# Fitting a nanobody to the helices of SdhE

How does a binder cover greasy side chains that sit right beside acidic ones? That is the problem posed by this site on the FAD assembly factor SdhE from Methylomicrobium, where helices and loops mix aromatic and aliphatic groups with aspartates and glutamates.

Target sequence: MASQVLKNLKIYEVYIQYWDPDANDTFLLVGLRGWLHDHADELNVAQAKRLRATDEQVLQLVAQNYEETEDTVDLRLIAEIIKLRR

Starting nanobody: QVQLQESGGGLVQAGGSLRLSCAASGRTSSIYFMGWFRKAPGKEREFVAAIRWSDGSTYYADSVKGRFAFSRDNAKNTVYLQMNSLKPEDTAVYYCVAVAFDPDSSSPGGIYKYWGQGTQVTVSS

Here is the predicted structure of the unmutated complex.
């Protein structure tokens, strides 16, 4: 069975790859990314690379969508989490 | 499985301050974020502030940056929103939100959102 951290990484990847602001339930996606931040030590090297690649997609989406709306607030909050990674 | 209780709302004149509290109870060990949203009549609910539980990092909507400060009690599952330099446009019902991991839930990734009942903040000119 897949670990919870791998399951949640896959969900994050799908949400960002197929980003649809009309389907977003505000605060849940940032909650998922925050969960991944707190469990990042459970990722192997390849999975950590996948997380970083997906984070880069978020940064690209934020740069493309300058309008602040409830539908995009999760992306902006995730961008702040990415800045605090260490 | 998480209950949220807001307090601290009220009537205040423009330029004044209020401090909102939100106490979490129940299965609070899996909270990852807490936040505040507000709803004014005739407007969509809007994000105000969030705090990440693990390290206390705070995030604010542009409309409240520099005026509002979000904090947590070190020993308790309670958060505070200090609201300074209040304006009439800050008038709204303020809702506390907790985002928690519940592995038994059917929500994607086990991430679930809990809401408080709301507290009214009214800022008169």

Nothing here was measured at the bench: the structures and the effects on binding were all computed. Each design was made from the best one so far, called the baseline. Residues are numbered sequentially along each chain, not by an antibody scheme.

## K to V at position 113

The verdict on K to V at position 113, in CDR3, was improved predicted binding. The lysine had formed a salt bridge with target D25 and a hydrogen bond to the backbone of T26. Valine gave up both and rested against target F27, while binder Y32 traded contact with target D38 for a hydrogen bond to the G31 backbone. Covering an aromatic ring may have been worth more than the polar links. V113 was carried forward.

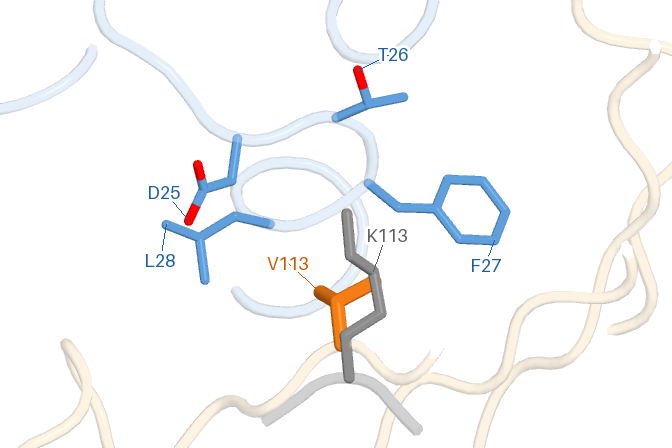
K to V at position 113, with the old side chain gray, the new one orange, and target D25, T26, F27 and L28 blue. Each close-up shows one of several predicted models, with close polar atoms joined by dashes; only those that persist from model to model count as bonds in the text.

## F to M at position 33

For F to M at position 33, in CDR1, the result was a large gain in predicted binding over the baseline. Phenylalanine had touched target I81, whereas methionine lay against F27 and V30. Binder R52 also gained a hydrogen bond to the backbone of target G34. A flexible chain plausibly fitted this space better than a rigid ring. M33 joined the baseline.

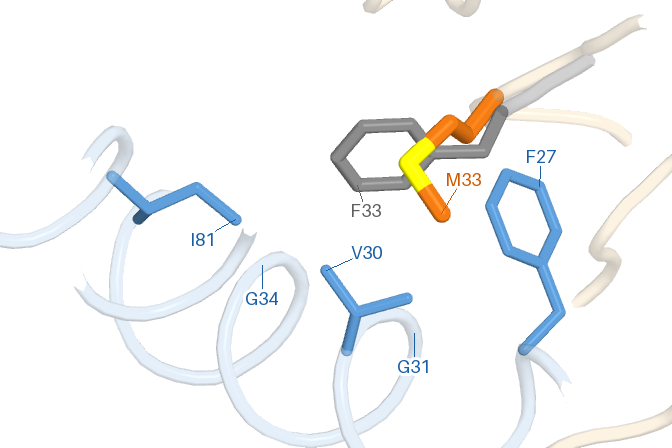
F to M at position 33, with target F27, V30, G34 and I81.

## F to V at position 101

Relative to the baseline, F to V at position 101 was predicted to strongly disfavor complex formation. This CDR3 ring had spanned target Q4 and W35, but the shorter valine reached only W35. Binder Y32 and R52 also lost their hydrogen bonds to the target backbone, so the cost may have spread beyond one side chain.

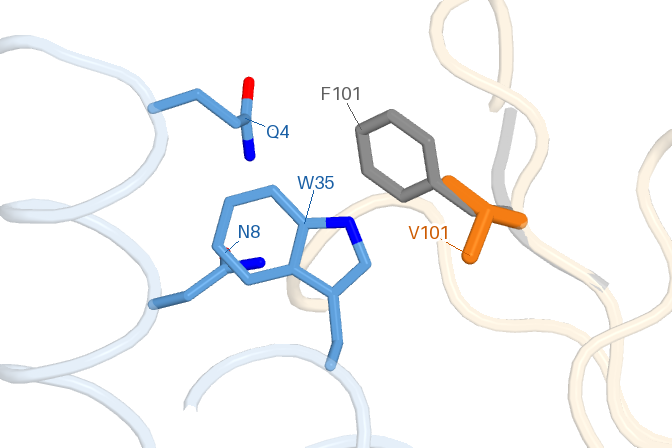
F to V at position 101, with target Q4, N8 and W35.

## I to Y at position 111

With I to Y at position 111, in CDR3, modelled binding was much weaker than in the baseline. Isoleucine had nestled among target L28, G31, L32 and W35. The tyrosine design could not be placed reliably, so its contacts are unknown, but the ring was probably too bulky for that hollow.

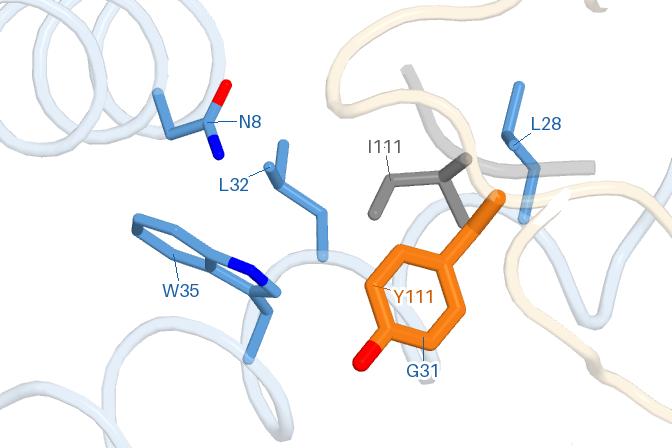
I to Y at position 111, with target L28, G31, L32 and W35.

## G to V at position 109

G to V at position 109 fell far short of the baseline in predicted binding. The backbone of this CDR3 glycine had hydrogen-bonded to target N8, and no dependable arrangement emerged with valine. Glycine permits tight turns and close approaches, either of which a branched side chain could have obstructed.

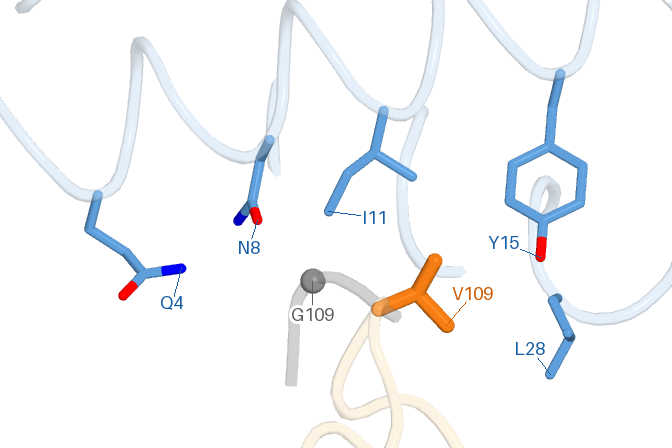
G to V at position 109, with target N8, I11 and Y15.

## I to L at position 111

The computed verdict on I to L at position 111 was sharply reduced binding. Where isoleucine had met target L28, G31, L32 and W35, leucine kept only L32, and binder Y32 lost its hold on target G31. The two side chains are equal in size and similarly greasy, which suggests that the position of the branch mattered.

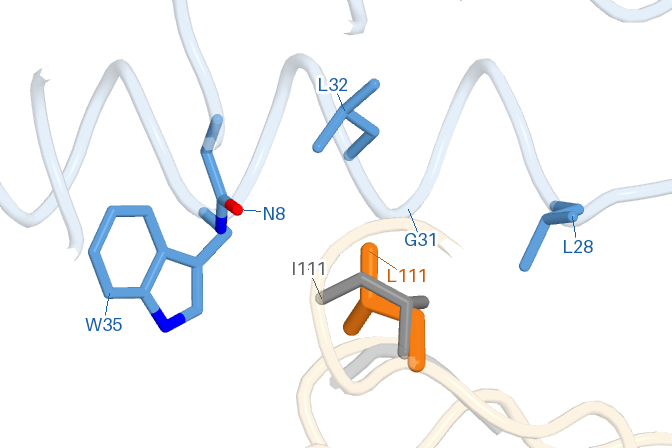
I to L at position 111, with target L28, G31, L32 and W35.

## F to Y at position 101

For F to Y at position 101, the result was a large loss of predicted binding. Tyrosine touched target Q4 and W35 just as phenylalanine had, so the direct contacts did not explain it. One clue lay elsewhere: binder R52 lost its hydrogen bond to the backbone of target G34.

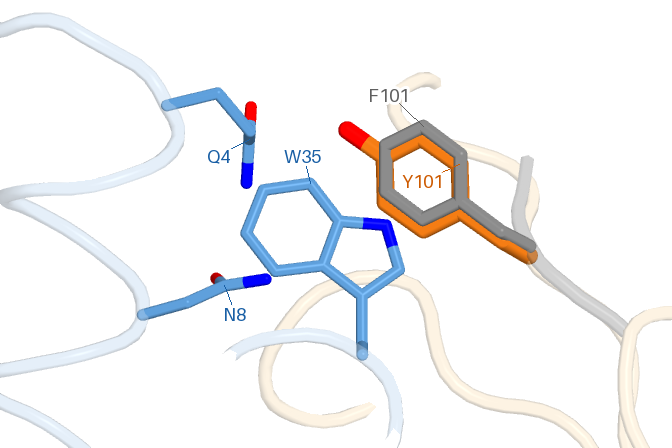
F to Y at position 101, with target Q4, N8 and W35.

## F to W at position 101

In the model, F to W at position 101 seemed to heavily disfavor complex formation. The larger ring also kept target Q4 and W35, and the link from binder R52 to target G34 vanished again. Taken with valine and tyrosine, this suggests that the site needed phenylalanine's particular shape, beyond mere greasiness or aromaticity.

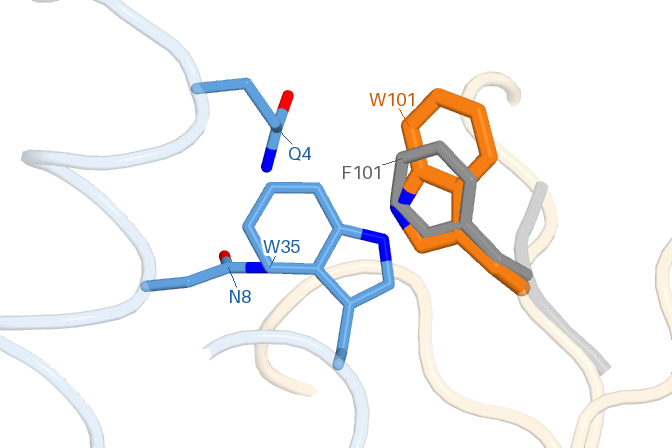
F to W at position 101, with target Q4, N8 and W35.

## Y to E at position 112

With Y to E at position 112, in CDR3, predicted binding was stronger than in the baseline. Neither residue made lasting contact with the target, so the contacts offer no explanation. An effect on loop shape or overall charge is possible. E112 was carried forward alongside M33 and V113.

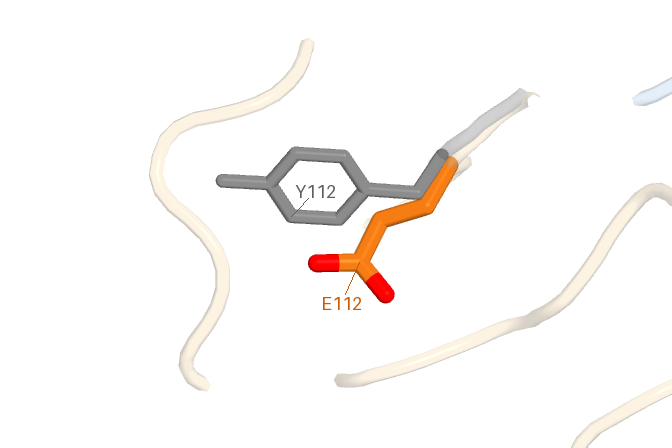
Y to E at position 112, with no target residue near enough to be drawn.

## V to E at position 97

V to E at position 97, in CDR3, underperformed the baseline in computed binding. Glutamate still lay against target F27, as valine had, but binder F37 lost contact with target V73. Holding a carboxylate against a nonpolar ring likely cost it favorable interactions with water.

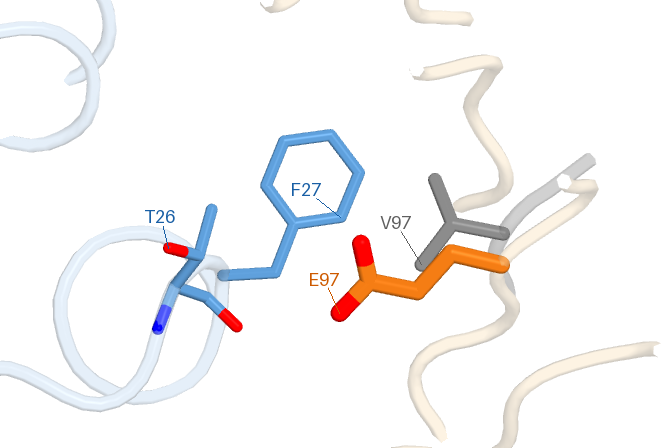
V to E at position 97, with target T26 and F27.

## V to S at position 113

The verdict on V to S at position 113 was greatly reduced predicted binding. In this baseline valine covered target F27 and L28, while serine held no stable contact. Binder P108, I111 and W115 also lost touch with target L28, W35 and T26, respectively. The valine appears to have helped seat its neighbors as well as itself.

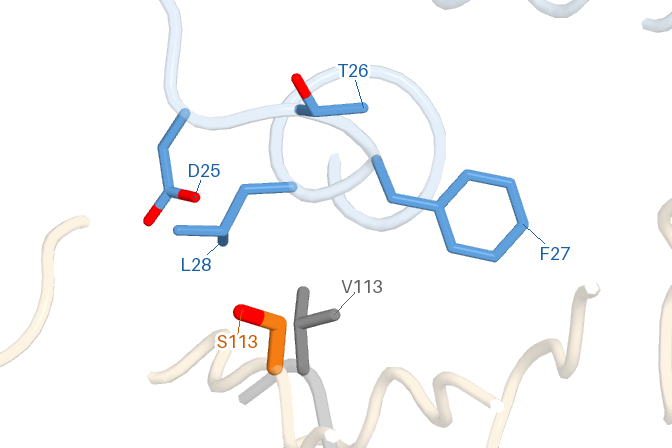
V to S at position 113, with target T26, F27 and L28.

## Y to M at position 59

For Y to M at position 59, in CDR2, the predicted result was rough parity with the baseline. Tyrosine had leaned on target L77 and E80, and methionine shifted to E80 and I81. One greasy contact may simply have replaced another. The baseline kept Y59.

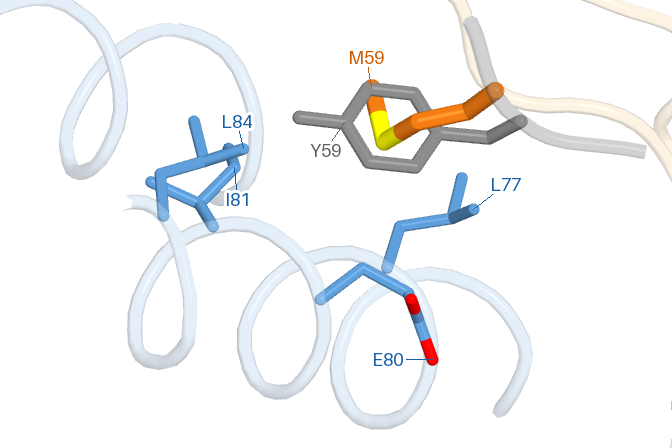
Y to M at position 59, with target L77, E80 and I81.

## M to F at position 33

Relative to the baseline, M to F at position 33, a return to the starting residue, was predicted to disfavor complex formation. This time both side chains touched target F27 and V30. Reaching those partners therefore could not explain methionine's advantage, which perhaps lay in how comfortably it fitted against them.

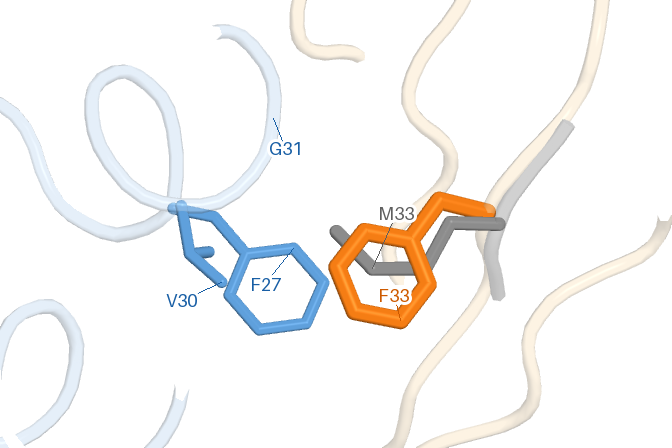
M to F at position 33, with target F27, V30 and G31.

## G to D at position 35

With G to D at position 35, in CDR1, modelled binding was far weaker. Glycine had only grazed target F27. Aspartate touched and hydrogen-bonded to target Y15, but with the nanobody docked differently. The original arrangement probably had no room for a charged side chain here, a reminder that a new hydrogen bond need not mean progress.

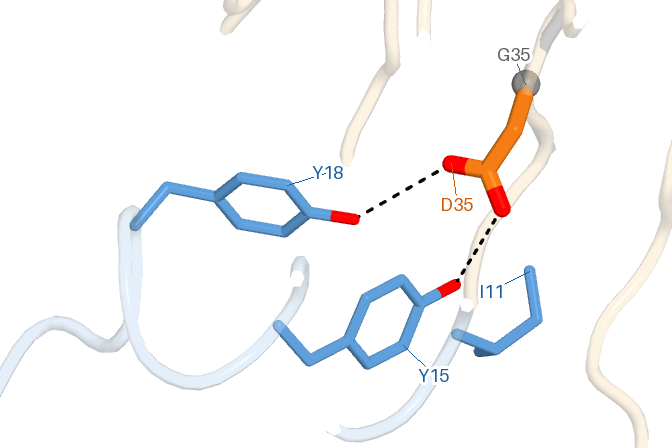
G to D at position 35, with the old binder laid onto the new pose beside target I11, Y15 and Y18.

## Y to H at position 32

Y to H at position 32, in CDR1, roughly matched the baseline in predicted binding. Histidine preserved the hydrogen bond to the backbone of target G31 and the contact with W35, while binder V99 took over the packing against G31. The smaller ring seemed an adequate substitute, but it was not carried forward.

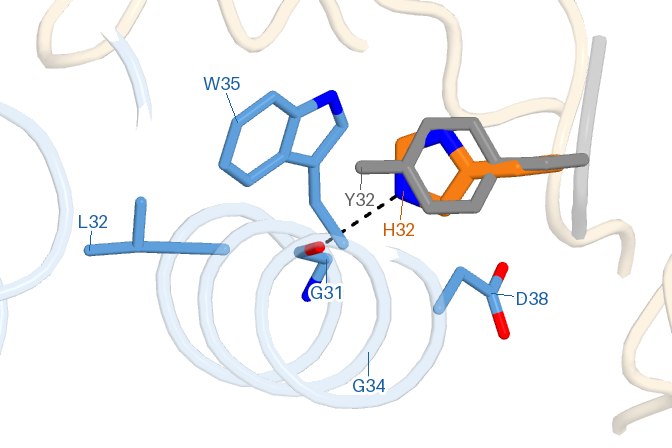
Y to H at position 32, with target G31, W35 and D38.

## Y to D at position 32

The computed verdict on Y to D at position 32 was essentially unchanged binding. Aspartate lost tyrosine's hydrogen bond to target G31 and merely brushed W35. Those contacts apparently contributed little on balance, however useful they looked. Y32 stayed.

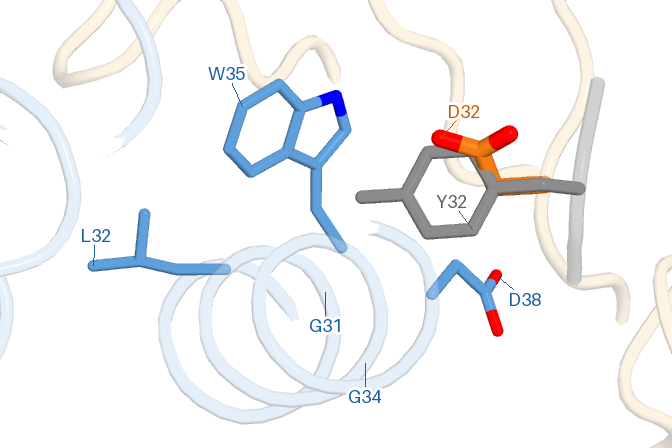
Y to D at position 32, with target G31, W35 and D38.

## Y to F at position 59

For Y to F at position 59, predicted binding came out about level with the baseline. Without its hydroxyl, the ring kept target E80 but no longer touched L77. As with methionine, losing that contact seemed to cost little, and the mutation was not kept.

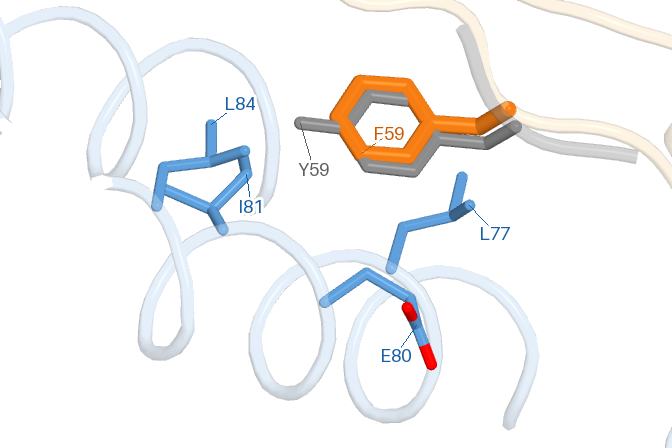
Y to F at position 59, with target L77, E80 and I81.

## I to R at position 111

I to R at position 111 was predicted to strongly disfavor complex formation. Isoleucine's fit among target L28, G31, L32 and W35 gave way to a complex too uncertain to interpret. A long, charged side chain was presumably a poor match for this snug, nonpolar hollow.

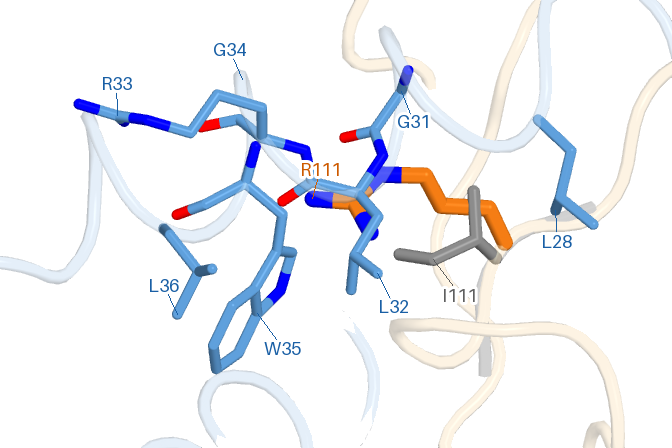
I to R at position 111, laid onto the earlier design's pose, with target L28, G31, L32 and W35.

## The final design

The best design combined K to V at position 113, F to M at position 33 and Y to E at position 112. Its predicted binding was far better than that of the starting nanobody, and its interface was modelled with confidence.

Final sequence: QVQLQESGGGLVQAGGSLRLSCAASGRTSSIYMMGWFRKAPGKEREFVAAIRWSDGSTYYADSVKGRFAFSRDNAKNTVYLQMNSLKPEDTAVYYCVAVAFDPDSSSPGGIEVYWGQGTQVTVSS

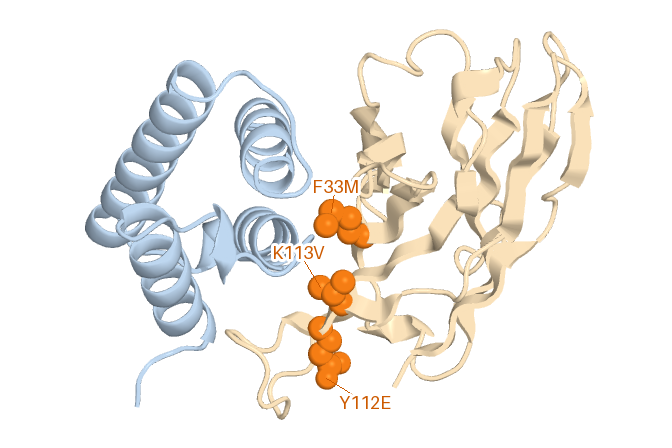
The whole final complex, with the target pale blue, the binder pale orange and the mutated side chains as orange spheres.

## What SdhE wants from a binder

The predictions favor a nonpolar collar around target F27, formed by binder M33, V97, V99 and V113 together with framework F37 and F47. They also favor exact shapes in CDR3: isoleucine at 111 against target L28, G31, L32 and W35, phenylalanine at 101 against Q4 and W35, and glycine at 109 beside N8. Glutamate is preferred to tyrosine at binder position 112, for reasons the contacts do not reveal.

Binder R45 and R52 formed salt bridges with target E70 and D38, respectively, though no mutation tested their worth. Binder positions 32 and 59 tolerated the replacements tried and look like the safest places to vary.

The predictions argue against acidic residues at 35 or 97, a small polar residue at 113, a branched one at 109, and even conservative swaps at 101 or 111. Above all, they favor closely fitted nonpolar side chains over target F27 and the helix that follows it.